# Fitting a nanobody to dihydroneopterin aldolase

The surface that this nanobody covered on bacterial dihydroneopterin aldolase was built mostly from helices, with contributions from loops. It mixed hydrophobic side chains with polar and charged ones, many of them acidic. All structures and binding outcomes described here were computed predictions, and none came from an assay.

Target sequence: MKIFFEGLELETIIGLWDWERKEKRIILCDCIVEFDYQKSDAIEDTINYADLATSFRKIAQDQSYYLLERLLEDLKTFMHENIPQLLAYQIKLTKIDVLEHAKCCGVEDTWSKSNKHSI

Starting nanobody sequence: QVQLVESGGGSVQAGGSLRLSCAASGSTYIVANMGWYRQAPGKQRELVAAIPLFGGTEYADFVKGRFTISRDNAKNTVYLQMNSLKPEDTAVYYCKAIFFRSGRGSTLYDYWGQGTQVTVSS

Here is the predicted structure of the unmutated complex.
């Protein structure tokens, strides 16, 4: 089973410059999560994407970051620690403060539960 | 500072019902898991029910469908509806919460409530 959200607004302090440290900015998050779905129509037997999105926003609001990669690592750690049925994810963070001649920039990572483990 | 505020304990006759509540407050951390444990005099503390943020609920075998755990994530509150209560359910009931905090080192932190007495008379 996959759930996803796109364009989730994360409000956080991000960057190295002194003026960047003074106010929060918007980072966009796209996330797809694959999990082992149990045979139930109960909300507690699936991953509620609203709860996941709320958790990501809290993580970003509670911390300040120098690097976008560090925020990404904190979101990845949350998924690994709190989603026992997790099989895979794809997550992208987009900074809308553009580079010259670019609309945006960001970081992206994927992870899947490997089946190439040594036996 | 994290606080767990328990309510709903008390005395009831066998066959009666009680609803326990536990609100987690005073923290910006994510409440990853919440649950109830109980301890009768001379016994070890034992799991009653747990409800993680993601995944299915857990119940001890002695619950046998009599108790229902639920959570309100907007209020960081867990509930235990206890029906068909028996004298052997008499115990101190403890709320437990596990918080997630990002950062270096440990990311999961356990916290216990003070406990609330449940007494079931025959």
């Amino acid at each position: 089973m996959k759930i996803f959200f796109e364009g989730l607004e994360l409000e956080t302090i991000i960057g190295l410059w002194d003026w960047e440290r003074k106010e929060k900015r918007i980072i966009l998050c796209d996330c797809i999560v694959e999990f082992d779905y149990q045979k139930s129509d109960a909300i507690e037997d699936t991953i509620n994407y609203a709860d996941l999105a709320t958790s990501f926003r809290k993580i970003a609001q509670d911390q300040s970051y120098y690097l976008l990669e560090r925020l990404l690592e904190d979101l990845k750690t949350f998924m690994h620690e709190n989603i026992p049925q997790l099989l895979a994810y794809q997550i992208k963070l987009t900074k809308i403060d553009v580079l010259e001649h670019a609309k945006c920039c960001g970081v992206e990572d994927t992870w899947s539960k490997s089946n190439k483990h040594s036996i | 500072q994290v606080q767990l505020v328990e309510s709903g304990g008390g005395s009831v006759q066998a066959g009666g019902s009680l609803r326990l509540s536990c609100a987690a407050s005073g923290s910006t951390y994510i409440v990853a898991n919440m649950g109830w444990y109980r301890q009768a005099p001379g016994k070890q503390r034992e799991l009653v029910a747990a409800i993680p943020l993601f995944g299915g609920t857990e119940y001890a075998d002695f619950v046998k469908g009599r108790f229902t755990i639920s959570r309100d994530n907007a209020k960081n509150t867990v509930y235990l509806q206890m029906n068909s209560l028996k004298p052997e359910d008499t115990a101190v009931y403890y709320c437990k919460a596990i918080f997630f905090r990002s950062g270096r080192g440990s990311t999961l932190y356990d916290y216990w409530g003070q406990g609330t007495q449940v007494t079931v008379s025959s």

Residues were numbered sequentially along each chain, without an antibody numbering scheme. All of the binder's recognition loops reached the target: CDR1 through Ile30, CDR2 through Leu53 and Phe54, and CDR3 through Phe100 and Ser102. Its framework residue Asn73 formed a hydrogen bond to target Asp51. Every mutation was made in the binder, on the best design so far.

## 1. Ser102 to Arg

Ser102 in CDR3, which rested against target Asp74, was mutated to Arg. Predicted binding was weaker than for the starting design. The variant could not be placed reliably, so its contacts were unknown. Arginine can pair with aspartate, but its bulk may have outweighed that attraction.

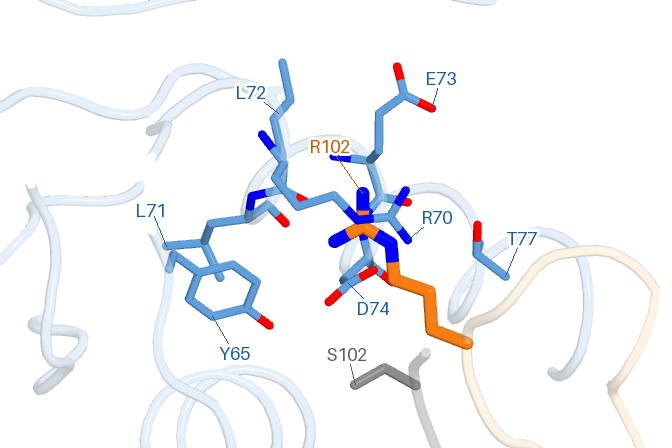
Ser102 to Arg, overlaid on the earlier pose, with the old side chain in gray, the new one in orange and target residues including Arg70, Glu73 and Asp74 in blue. Here and below, any dashes link polar atoms that lie close in one sampled model; the description keeps to bonds found in a majority of the models.

## 2. Gly56 to Tyr and Phe100 to Ile

Gly56 in CDR2 only grazed target Glu44 and Asp45, while Phe100 in CDR3 lay against target Ile59, Thr77, Phe78 and Glu81. Mutating them to Tyr and Ile, respectively, was predicted to weaken binding. No dependable complex emerged. Losing the ring at position 100 was a plausible cause, although the two effects could not be separated.

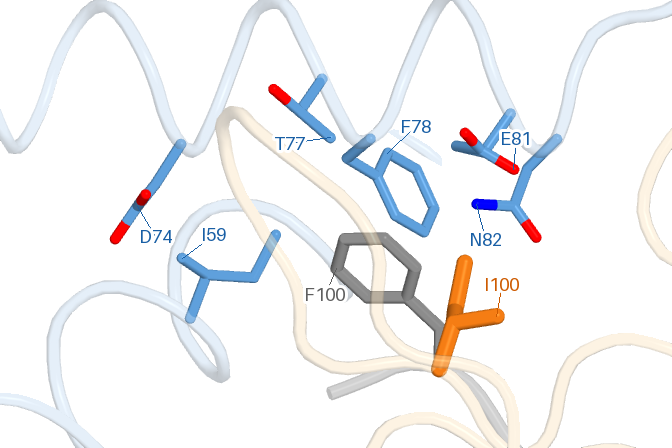
Phe100 to Ile, overlaid on the earlier pose beside target Ile59, Thr77, Phe78 and Glu81.

## 3. Ser102 to Leu

Leucine replaced Ser102, the small polar neighbor of target Asp74. The predicted effect was negative, and the binder's position became uncertain. Since an uncharged side chain had now fared poorly too, size seemed a likelier obstacle than charge.

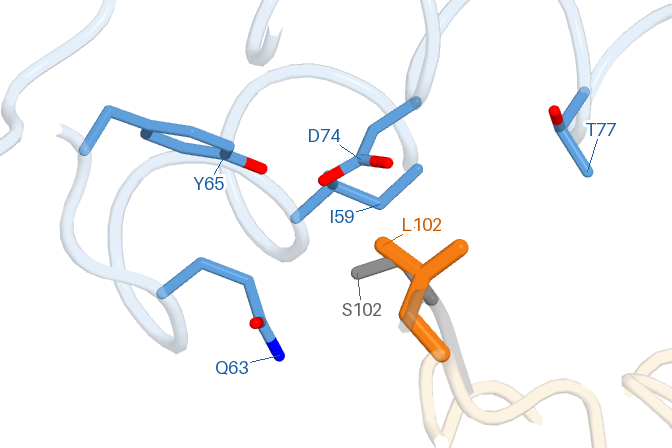
Ser102 to Leu, with target Gln63, Tyr65 and Asp74.

## 4. Gly56 to Asn

Gly56, at the fringe of target Glu44 and Asp45, became Asn. This mutation was predicted to diminish binding. It yielded no trustworthy arrangement of the chains, and glycine's faint contacts did not explain the loss.

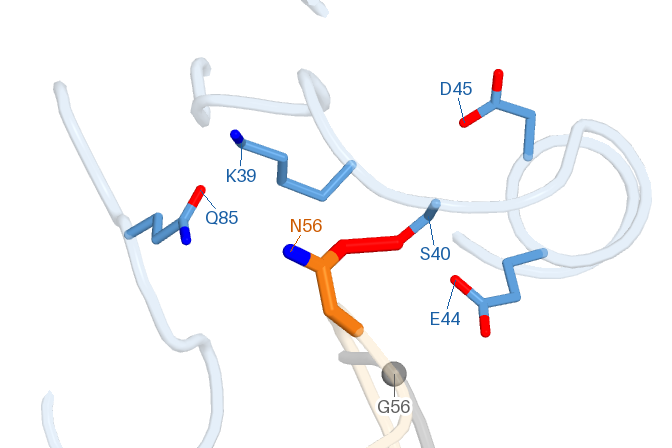
Gly56 to Asn, with target Glu44, Asp45 and Gln85.

## 5. Thr28 to Asn and Ser102 to Phe

Thr28 in CDR1, which brushed target Asp62, became Asn, and Ser102, beside target Asp74, became Phe. The pair was predicted to be harmful, and the interface was left unresolved. Crowding at position 102 would have fitted the earlier results, but Asn28 may also have contributed.

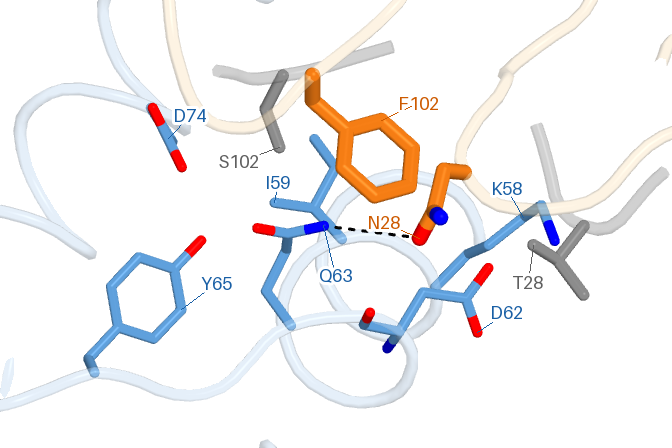
Ser102 to Phe and Thr28 to Asn, with target Asp62, Gln63 and Asp74.

## 6. Phe100 to Val

Phe100 alone was mutated to Val, removing the ring that met target Ile59, Thr77, Phe78 and Glu81. Predicted binding was weaker, with no reliable contacts to inspect. Valine was hydrophobic but probably too short to cover this patch.

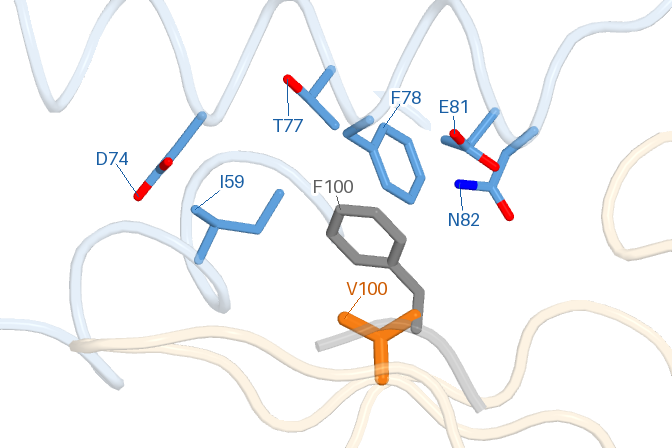
Phe100 to Val, overlaid on the earlier pose near target Ile59, Thr77, Phe78 and Glu81.

## 7. Ile30 to Phe

Ile30 in CDR1 sat among the target's helical residues Ser55, Lys58, Ile59 and Phe78. Its mutation to Phe had a negative predicted effect. The binder's placement was doubtful, perhaps because a rigid ring needed more room than the site offered.

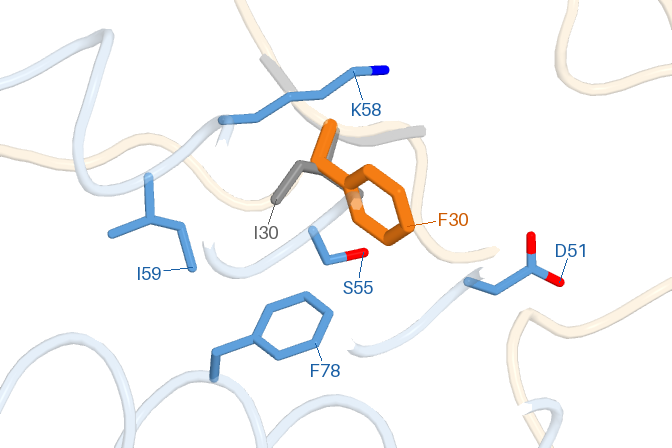
Ile30 to Phe, overlaid on the earlier pose among target Ser55, Lys58, Ile59 and Phe78.

## 8. Ile30 to Tyr

Tyrosine took the place of Ile30 against target Ser55, Lys58, Ile59 and Phe78. It was predicted to weaken binding, so the starting sequence remained the best design so far. The complex was poorly defined, and adding a hydroxyl to the ring presumably did nothing to relieve crowding.

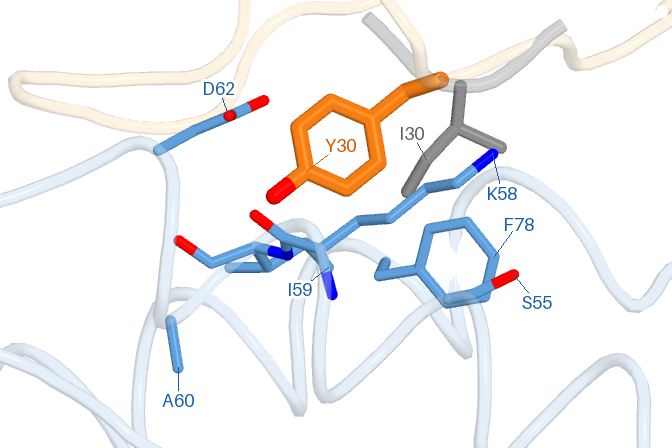
Ile30 to Tyr, overlaid on the earlier pose near target Ser55, Lys58, Ile59 and Asp62.

## 9. Ala32 to Val

Ala32 in CDR1, which scarcely reached target Asn82, was mutated to Val. Predicted binding was stronger, and this became the best design so far. Val32 made close contact with target Phe78 and Asn82. Its extra methyl groups likely filled space that alanine had left open beside the target's aromatic ring.

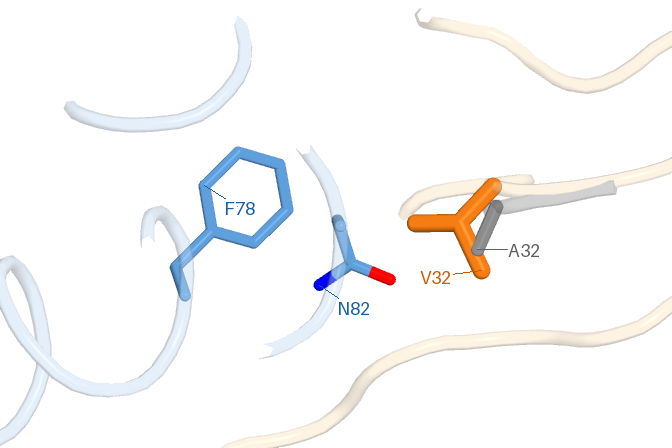
Ala32 to Val, with target Phe78 and Asn82.

## 10. Ile30 to Met

With Val32 in place, Met replaced Ile30, which still touched target Ser55, Lys58, Ile59 and Phe78. The predicted effect was strongly negative, and no credible binding geometry was found. Both residues were hydrophobic, suggesting that the site preferred a compact, branched shape to a long, flexible one.

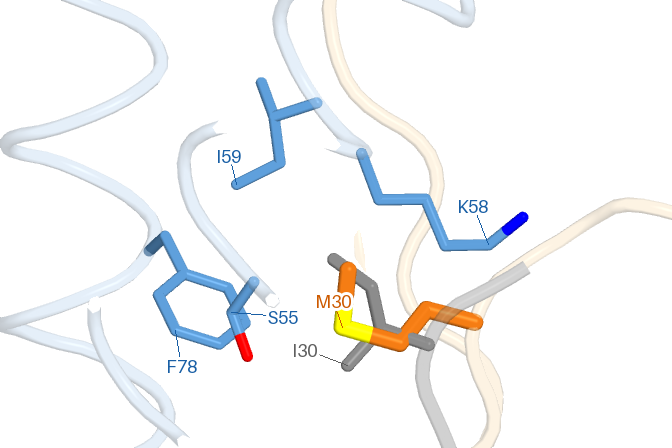
Ile30 to Met, with target Ser55, Lys58, Ile59 and Phe78.

## 11. Ile30 to Val and Ser102 to Gly

Ile30, in the same site, became Val. Ser102, which lay against target Asp74 and by now made a backbone hydrogen bond to target Gln63, became Gly. Together the mutations were predicted to boost binding over design 9, and both were carried forward.

Val30 kept the contacts with target Ser55, Lys58, Ile59 and Phe78. Gly102 retained the bond to Gln63 and gave up the contact with Asp74, which instead gained a backbone hydrogen bond with binder Gly103. Binder Tyr29 also settled against target Asp62. Glycine may have let CDR3 approach more closely, but neither mutation was tested alone.

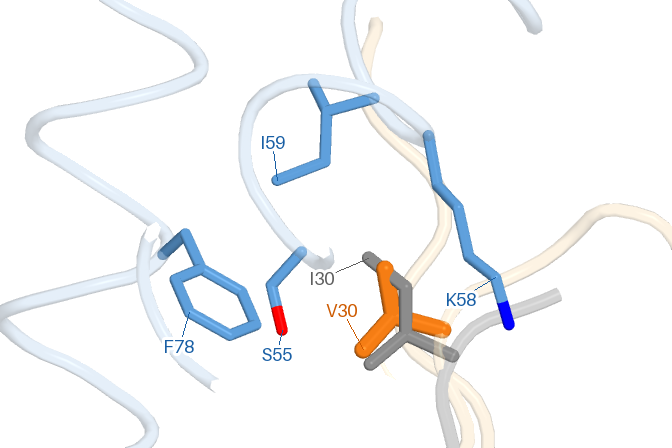
Ile30 to Val, with target Ser55, Lys58, Ile59 and Phe78.

## 12. Gly102 to Arg

Gly102, with its backbone hydrogen bond to target Gln63, was mutated to Arg. Predicted binding was much weaker than for design 11, and the binder could not be positioned with confidence. As before, a large side chain here may have kept the loop away from the target.

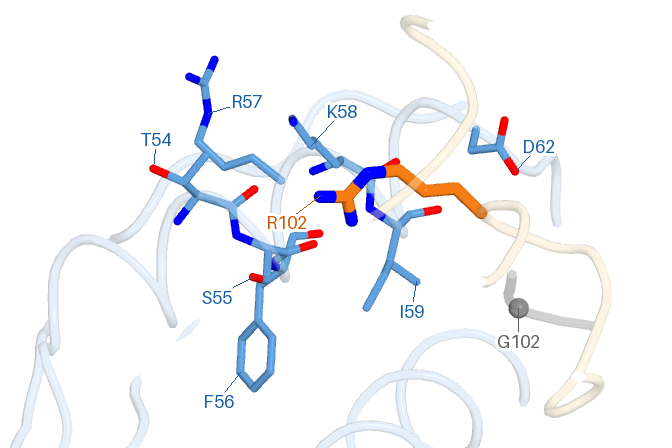
Gly102 to Arg, overlaid on the earlier pose with target Ser55, Lys58, Ile59 and Asp62.

## 13. Phe54 to Arg and Phe100 to Gln

Phe54 in CDR2 was nestled among target Ile47, Asp51, Leu52, Phe78, Asn82 and Ile83, while Phe100 covered target Ile59, Thr77 and Phe78. Mutating them to Arg and Gln, respectively, was predicted to be very harmful. No convincing interface remained. Polar side chains probably suited these largely hydrophobic sites poorly, though each mutation's share was unknown.

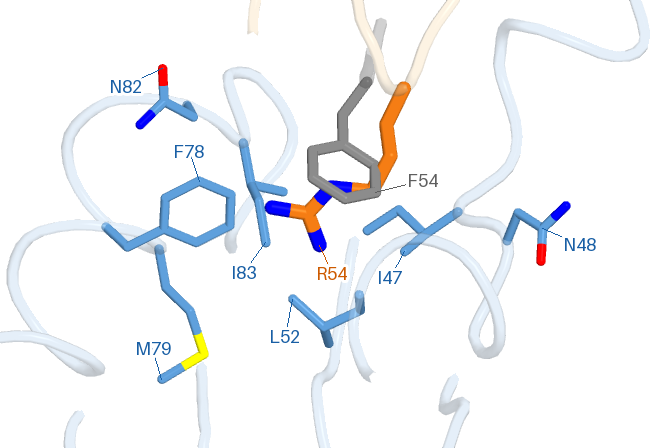
Phe54 to Arg, overlaid on the earlier pose among target Ile47, Leu52, Phe78 and Ile83.

## 14. Tyr29 to Leu and Gly56 to Phe

Tyr29 in CDR1, resting on target Asp62, became Leu, and Gly56, in marginal contact with target Glu44 and Asp45, became Phe. The predicted effect was positive, and this replaced design 11 as the best design so far.

Leu29 stayed against Asp62, which gained a salt bridge with binder Arg101, and Phe56 reached target Gln85. The ring may have supplied useful packing against a target loop, or the smaller Leu29 may have made room for Arg101. The gain could be credited only to the pair.

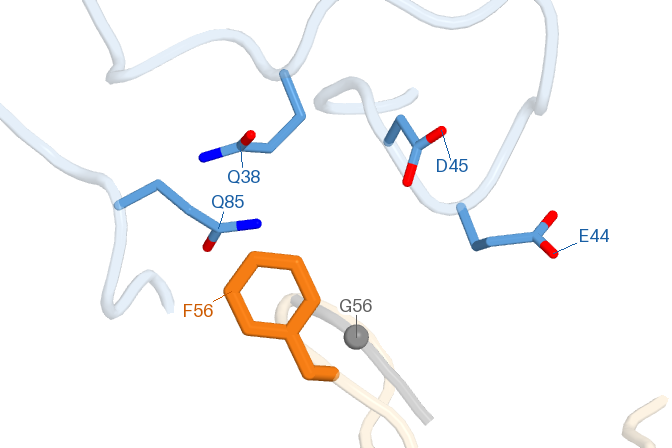
Gly56 to Phe, with target Gln38, Glu44, Asp45 and Gln85.

## 15. Phe54 to His

Histidine replaced Phe54 in the pocket that included target Ile47, Leu52, Phe78 and Ile83. This was predicted to diminish binding sharply, and the new contacts could not be established. A smaller, more polar ring was probably a poor match for that hydrophobic lining, despite being aromatic.

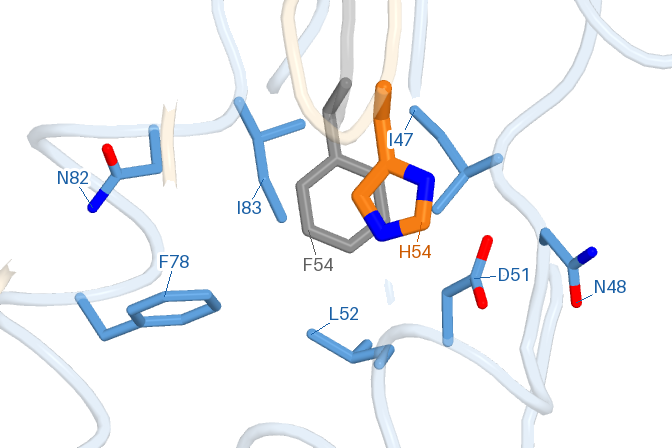
Phe54 to His, overlaid on the earlier pose among target Ile47, Leu52, Phe78 and Ile83.

## 16. Phe100 to Trp

Phe100, lying across target Ile59, Thr77 and Phe78, was mutated to Trp. The mutation was predicted to strengthen binding over design 14 and was kept.

Trp100 preserved those contacts and added a hydrogen bond to target Glu81. Elsewhere, binder Asn73 gained packing against target Asp51, while binder Val30 lost touch with target Ile59. The indole likely suited this site because it offered both a broad nonpolar face and an NH group for the nearby carboxylate.

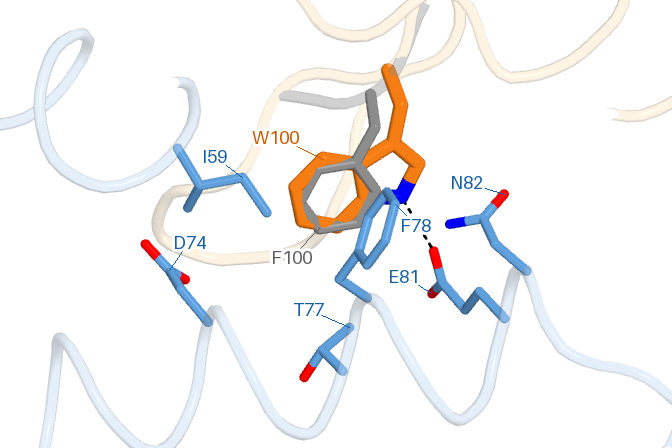
Phe100 to Trp, with target Ile59, Thr77, Phe78 and Glu81.

## 17. Leu53 to Gln

Leu53 in CDR2, which leaned on target Asp51, became Gln. Predicted binding was weaker than for design 16. Gln53 traded that contact for a hydrogen bond to target Ser55, and binder Phe56 picked up a contact with target Lys39. The new bond may not have repaid the lost packing and the cost of removing water from an amide.

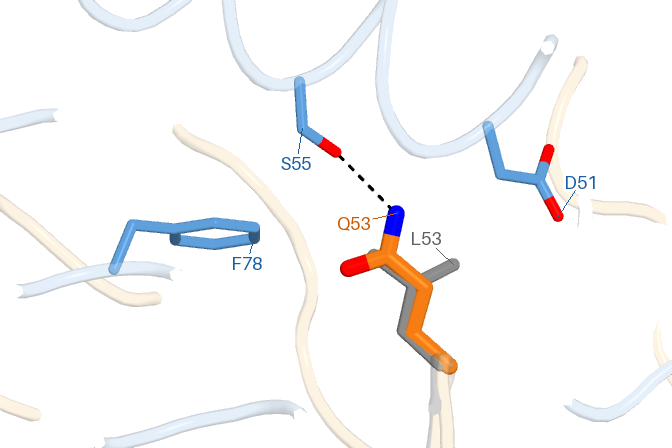
Leu53 to Gln, with target Asp51, Ser55 and Phe78.

## 18. Val30 to Glu and Phe54 to Leu

Val30, touching target Ser55, Lys58 and Phe78, became Glu, and Phe54, in its pocket by target Ile47, Leu52 and Ile83, became Leu. The combination was predicted to weaken binding greatly, leaving no dependable picture of the complex. Glutamate may have brought a charge too near Phe78, and leucine may have underfilled the pocket, but neither effect was isolated.

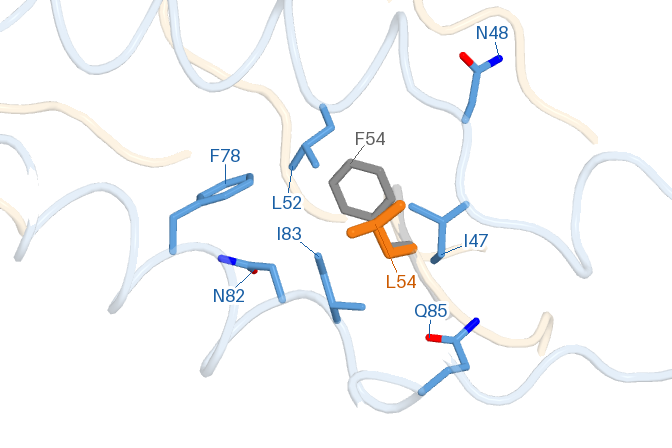
Phe54 to Leu, overlaid on the earlier pose among target Ile47, Leu52, Phe78 and Ile83.

## What the target wanted from a binder

Design 16 was the best overall, with far stronger predicted binding than the start and a confidently modelled interface. It carried Tyr29 to Leu, Ile30 to Val, Ala32 to Val, Gly56 to Phe, Phe100 to Trp and Ser102 to Gly.

Final nanobody sequence: QVQLVESGGGSVQAGGSLRLSCAASGSTLVVVNMGWYRQAPGKQRELVAAIPLFGFTEYADFVKGRFTISRDNAKNTVYLQMNSLKPEDTAVYYCKAIFWRGGRGSTLYDYWGQGTQVTVSS

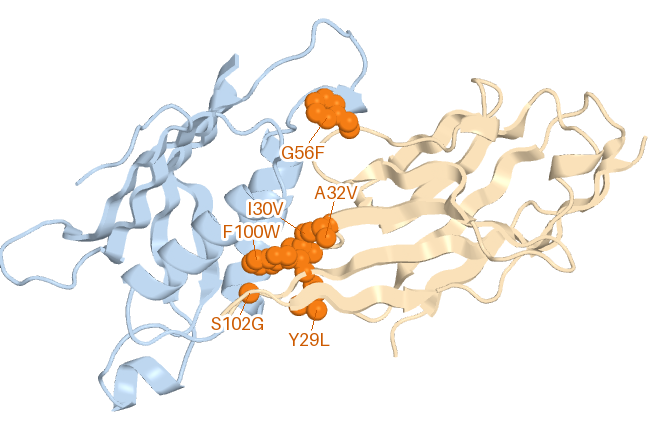
The whole final complex, with the target in pale blue, the binder in pale orange and the side chains that differed from the start as orange spheres.

The predictions favored a hydrophobic cluster around target Phe78, formed by binder positions 30, 32, 54 and 100. Each called for a particular shape: a compact, branched Val or Ile at 30, Val over Ala at 32, Phe at 54, and a large aromatic at 100, preferably Trp with its hydrogen bond to target Glu81.

Around this cluster, the favored design made polar links from binder Asn73 to target Asp51, Arg101 to target Asp62 and Ser106 to target Glu81, with backbone hydrogen bonds from Gly102 and Gly103 to target Gln63 and Asp74. Binder Leu29, Phe56 and Gly102 were also favored, although, like Val30, each was introduced only as part of a pair.

The predictions argued against bulky side chains at binder position 102, aromatic or long ones at 30, smaller aliphatic ones at 100, Asn at 56, and polar replacements for Leu53 or Phe54.